Engineer: The target, a DUF2249 domain-containing protein from Actinomycetes, has this sequence: MSGTDTPGGPEQVVDTREPGAASCAMLTNDAVDALGVGASFLLVADHDPIALRFMLDAERPGSTRWQPVEDGPQRWQVRITRVA

The starting nanobody is: QVQLVESGGGLVQAGGSLRLSCAASGRTSSIYAMGWFRQAPGKEREFVAAIRWRSGSTYYADSVKGRFTISRDNAKNTVYLQMNSLKPEDTAVYYCAALVLVLDGSGNEILDLYWGQGTQVTVSS

Computed backbone of the complex, before any changes:
Amino acid sequence: MSGTDTPGGPEQVVDTREPGAASCAMLTNDAVDALGVGASFLLVADHDPIALRFMLDAERPGSTRWQPVEDGPQRWQVRITRVA
Amino acid sequence: QVQLVESGGGLVQAGGSLRLSCAASGRTSSIYAMGWFRQAPGKEREFVAAIRWRSGSTYYADSVKGRFTISRDNAKNTVYLQMNSLKPEDTAVYYCAALVLVLDGSGNEILDLYWGQGTQVTVSS
């Protein structure tokens, strides 16, 4: 599990649309926990993750930075960077 | 810089209604979304509702669906939370939140998050 320890390493994709996937919140929290500071992943969803954005910051103040990449209506993509 | 000011909190009997307001000021031209959270004593802060600013699409926690309604007035940069059929379990400090789209030093669009100071809602049995 060493591939994400440095800033600018390969960006992983967390695709919450796959059948049998855990909840969007659980997958996102797990992905953030696995990141080194400065690393990022791309969250892919079939539902608007706006509630998740708010919840994540409430639980982990100031820990992530979000870049919207695609805003639906069929697919949402957000790049999430761990900053603390 | 965005400032959020909540109002409308107070004491209400179970079954009653209350309407919260949150006005955004400052650099509000790029508001992306606004929402409401709440925190009861001894509990984690919990998502209540959110609204996408341009589209008006709304999202609710399961615990409030059918009882609470989020709305916005784009011209006033204000979001509202109409709370009906209130229960003692709704007692909490309610926080307004806003996501604002800004550019980082590299020119990428990012979402900055701002919080209000909170307003107390107390539902008595």

Where do they meet?

Analyst: Mainly along the target's helical I50, A51, R53, F54, M55, D57 and A58, flanked by loop residue D48 and strand residues R65 to P68 and D71. Every structure and binding effect here is computed, not measured. Numbering is sequential along each chain, not an antibody scheme.

Engineer: The first round changes the binder's CDR3. What does L99->Y + L101->Y + E109->D do?

Analyst: It is expected to reduce affinity sharply. L99 sits against target I50, R53 and F54, and L101 against P68. Tyrosines may crowd these spots, but the variant has no dependable pose to check.

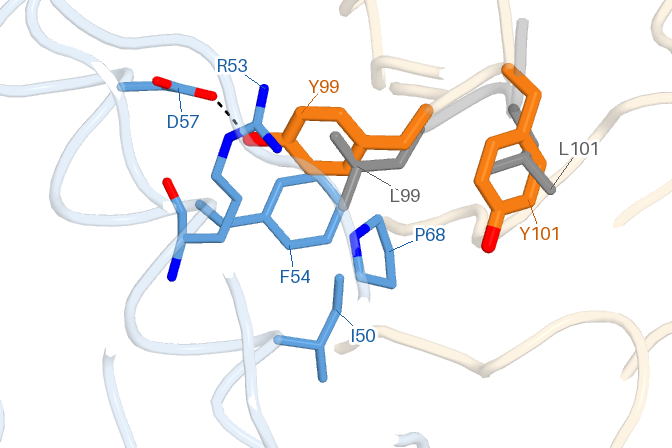
L99->Y + L101->Y near target I50, R53, F54 and P68, with old side chains gray, new ones orange and target residues blue. These views use one predicted model apiece and draw its polar contacts as dashes; the discussion ignores those that don't recur across predictions.

Engineer: And A97->R + L99->K + I110->V, also in CDR3?

Analyst: That is a far poorer predicted binder, again with no reliable placement. A97 and L99 both meet target F54, so long, charged side chains there plausibly disrupt a hydrophobic patch. I110, by target R65 and Q67, shrinks too.

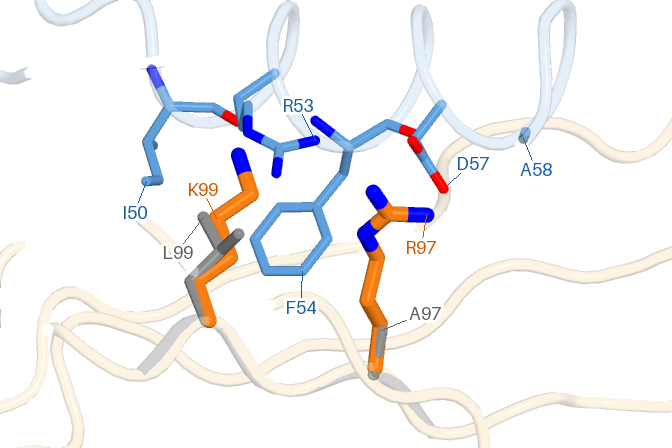
L99->K + A97->R laid onto the parent's pose, near target I50, R53 and F54.

Engineer: What about E109->A + L111->I?

Analyst: The pair is predicted to be deleterious. Position 109 only grazes the target either way. Isoleucine keeps L111's hydrogen bonds to target R53 and W66 and its packing, while binder R45 leaves target A58. The contacts give no clear explanation.

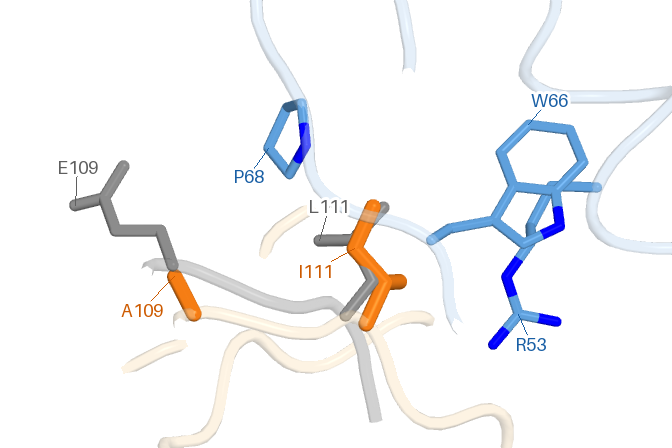
L111->I + E109->A beside target R53, W66 and P68.

Engineer: How does Y32->R + E109->A fare?

Analyst: It is expected to reduce affinity. Y32, in CDR1, rests against target I50 and P68 and hydrogen-bonds to D71. The variant's pose is too uncertain to show what arginine does instead.

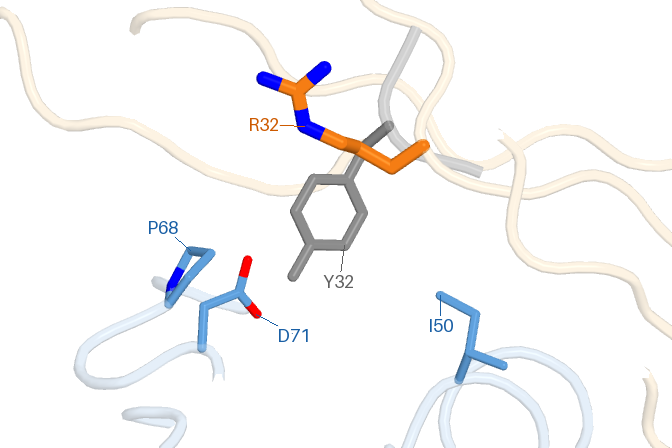
Y32->R near target I50, P68 and D71.

Engineer: Suppose we take N108->E + L111->G in CDR3.

Analyst: We get a poorer predicted binder. E108 reaches target R65, but G111 loses leucine's packing on W66 and P68 and the backbone hydrogen bonds to R53 and W66. Binder Y32 also loses its bond to target D71. A flexible glycine probably loosens this anchor.

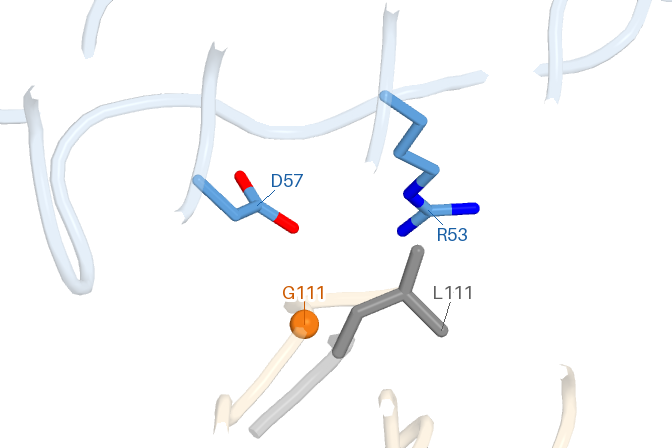
L111->G near target R53 and D57, with the old binder laid onto the new pose.

Engineer: What happens with Y32->I + D112->Q?

Analyst: Predicted affinity falls. Isoleucine cannot supply tyrosine's hydrogen bond and makes no lasting target contact. CDR3 position 112 merely brushes target R53 before and after, so position 32 is the likelier cause.

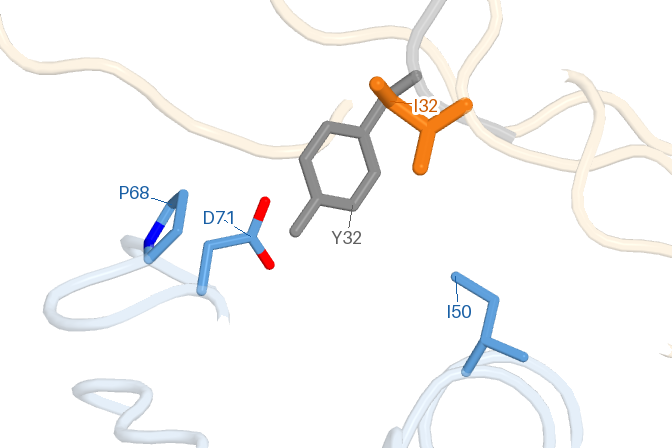
Y32->I near target I50, P68 and D71.

Engineer: And Y32->L + L99->F + N108->F?

Analyst: Together they are predicted to be strongly deleterious, and no trustworthy pose emerges. Leucine removes the hydroxyl that meets target D71, and a ring at 99 may fit poorly between I50, R53 and F54. Neither effect is isolated.

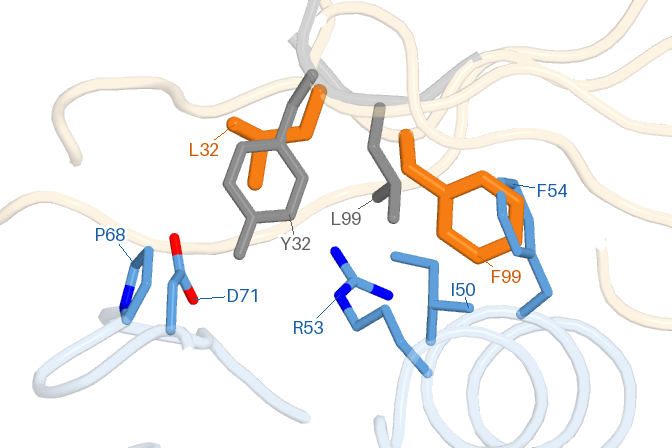
L99->F + Y32->L laid onto the parent's pose, near target I50, R53, F54, P68 and D71.

Engineer: What about Y32->I + A33->W, both in CDR1?

Analyst: Expected affinity drops steeply, and the pose is uncertain. A33 lies against target I50 and F54. Since the other Y32->I variant suffers less, I infer that tryptophan is too large here.

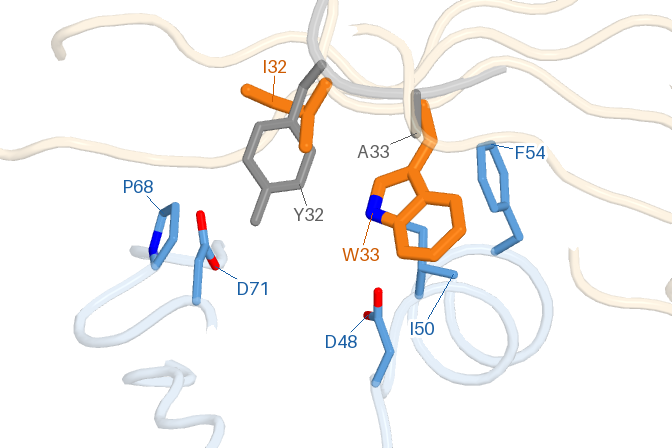
A33->W + Y32->I laid onto the parent's pose, near target I50, F54 and D71.

Engineer: How does Y32->Q + I110->E compare?

Analyst: It is a poorer predicted binder. E110 trades packing for a salt bridge with target R65, but Q32 holds no stable contact, and binder R52 loses its salt bridge to target D71. The losses apparently outweigh the gain.

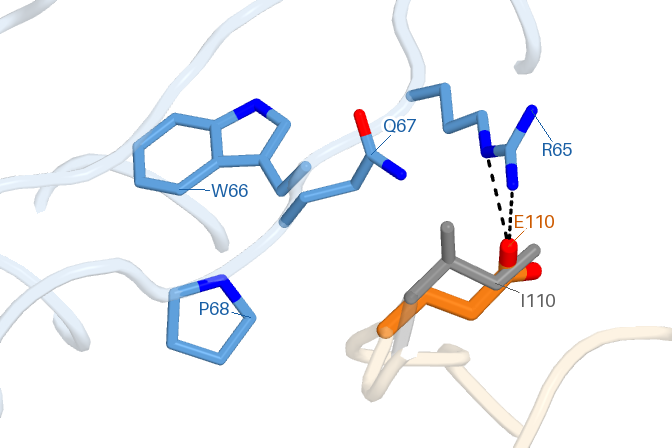
I110->E beside target R65, W66, Q67 and P68.

Engineer: What does L99->A + N108->D + I110->F give?

Analyst: It is predicted to be roughly neutral. A99 retains only target F54, F110 only R65, and position 108 still skims Q67. Some framework packing on target A58 goes, while binder W115 gains a hydrogen bond to target D57, perhaps compensating. The parent sequence is still the starting one.

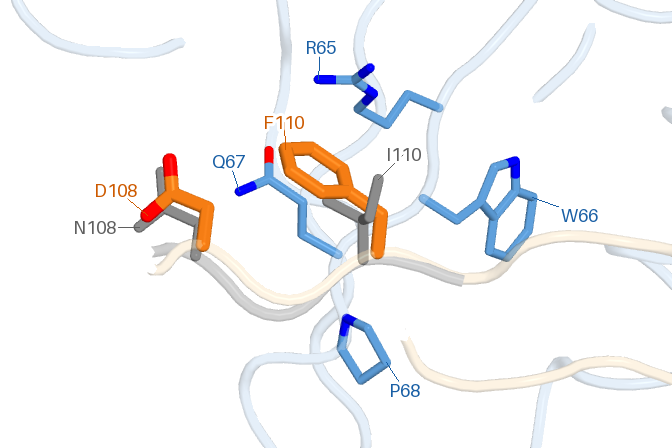
I110->F + N108->D beside target R65, W66, Q67 and P68.

Engineer: And G35->I + Y59->F + L113->F, one in each CDR?

Analyst: The combination is expected to reduce affinity. I35 now presses on target F54 and F113 adds R53, but F59 lacks the hydroxyl that bonds to D48. Packing elsewhere on target I50, A51 and M55 is also lost, so the added bulk may shift the fit.

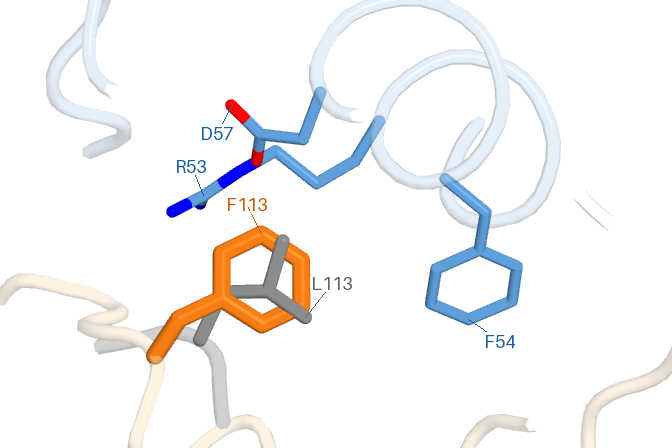
L113->F beside target R53, F54 and D57.

Engineer: What about Y59->K + L111->F?

Analyst: That makes a much poorer predicted binder, with no credible pose. Lysine removes a ring that lies against target D48 and I50, and phenylalanine may overfill the spot by W66 and P68.

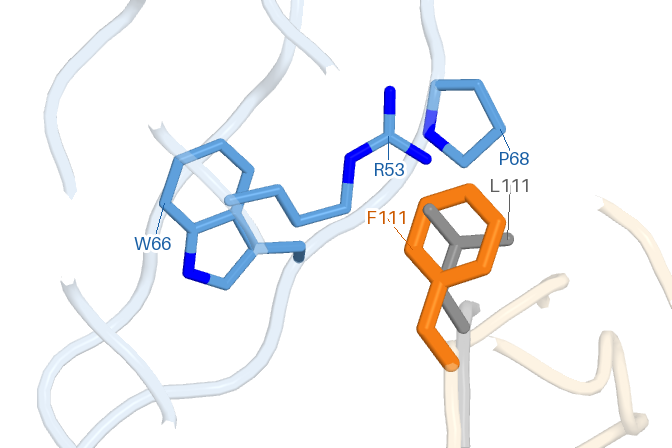
L111->F near target R53, W66 and P68.

Engineer: How about Y32->E + I110->A?

Analyst: These replacements are predicted to be deleterious. E32 makes no persistent contact, possibly repelled by target D71, and binder R52 loses its salt bridge to that residue. A110 keeps target R65 but lets go of Q67.

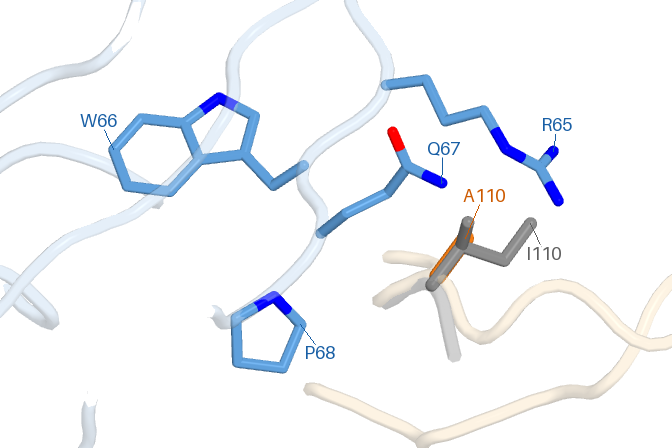
I110->A beside target R65, W66, Q67 and P68.

Engineer: What does Y32->R + R52->Q + N108->I do?

Analyst: It is expected to enhance affinity, and becomes the parent sequence. R32 keeps only the packing on target I50. In CDR2, Q52 gives up salt bridges to target D48 and D71, but hydrogen-bonds to D48's backbone and lies against D48 and I50. I108 now nestles against target Q67. Y32->R fares worse alongside E109->A, so context seems to matter, perhaps because removing R52 avoids neighboring positive charges.

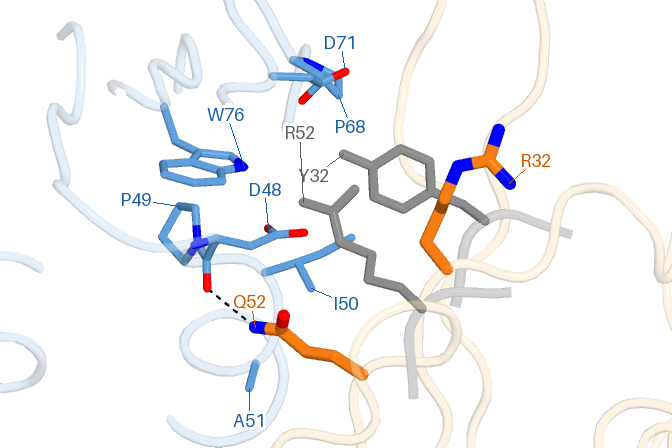
Y32->R + R52->Q near target D48, I50, P68 and D71.

Engineer: On that parent sequence, what about A33->G + M34->T in CDR1?

Analyst: The result is a better predicted binder, and both replacements carry forward. G33 eases away from target I50 and F54, position 34 stays marginal, and binder A97 loses F54. The contacts do not explain the gain.

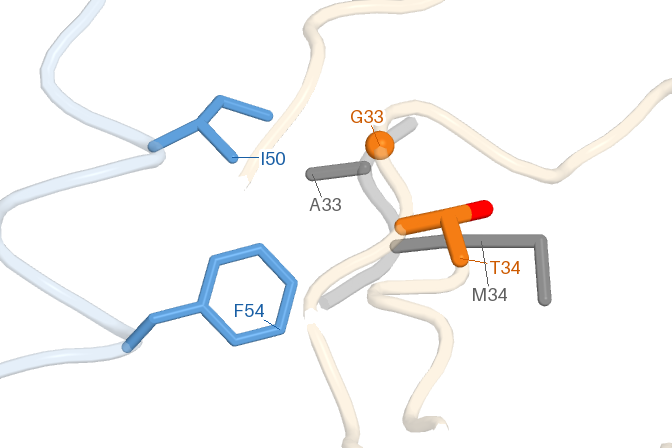
A33->G + M34->T near target I50 and F54.

Engineer: And adding L101->D + E109->A?

Analyst: This is predicted to be beneficial, and is kept. D101 largely withdraws from target P68, A109 remains peripheral, and binder Q52 stops packing on target D48. The reason is unclear, especially as E109->A also appears in two poorer variants.

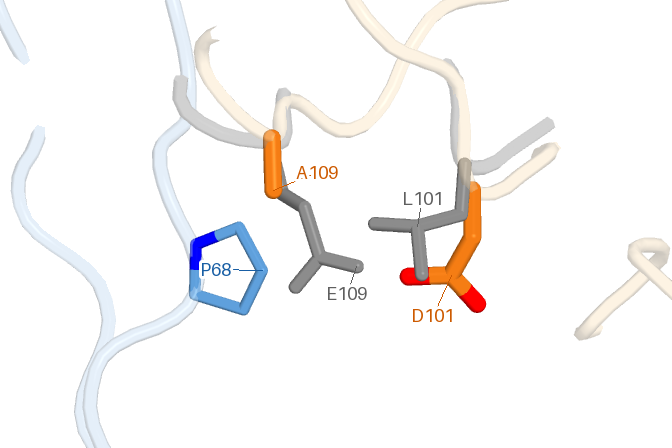
E109->A + L101->D near target P68.

Engineer: Which design is best overall?

Analyst: That one, a far better predicted binder than the start, though its modelled interface is only moderately certain. Its R32 forms salt bridges with target D48 and D71, and its D104 with target R65.

Its sequence is: QVQLVESGGGLVQAGGSLRLSCAASGRTSSIRGTGWFRQAPGKEREFVAAIQWRSGSTYYADSVKGRFTISRDNAKNTVYLQMNSLKPEDTAVYYCAALVDVLDGSGIAILDLYWGQGTQVTVSS

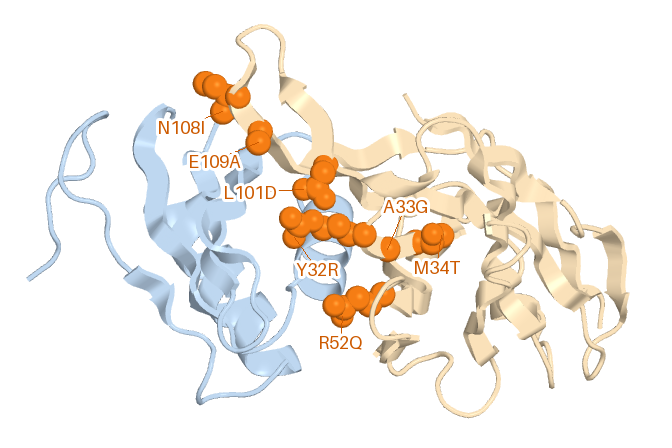
The final complex, with the target pale blue, the binder pale orange and side chains that differ from the start as orange spheres.

Engineer: So what does this target want from a binder?

Analyst: The predictions favor hydrophobic cover for target I50, F54, M55 and A58, supplied by binder F37, F47, A50, L99 and L113. They favor leucine at 111, bonded through its backbone to target R53 and W66, tyrosine at 59, and isoleucines at 108 and 110 by target Q67 and R65. Facing the acidic D48 and D71, they favor binder R32 together with neutral Q52. Position 33 does best small. They disfavor bulk at 33, rings or positive charge at 99, and the tested replacements at 111, although each of these comes with other changes, so none is shown to act alone.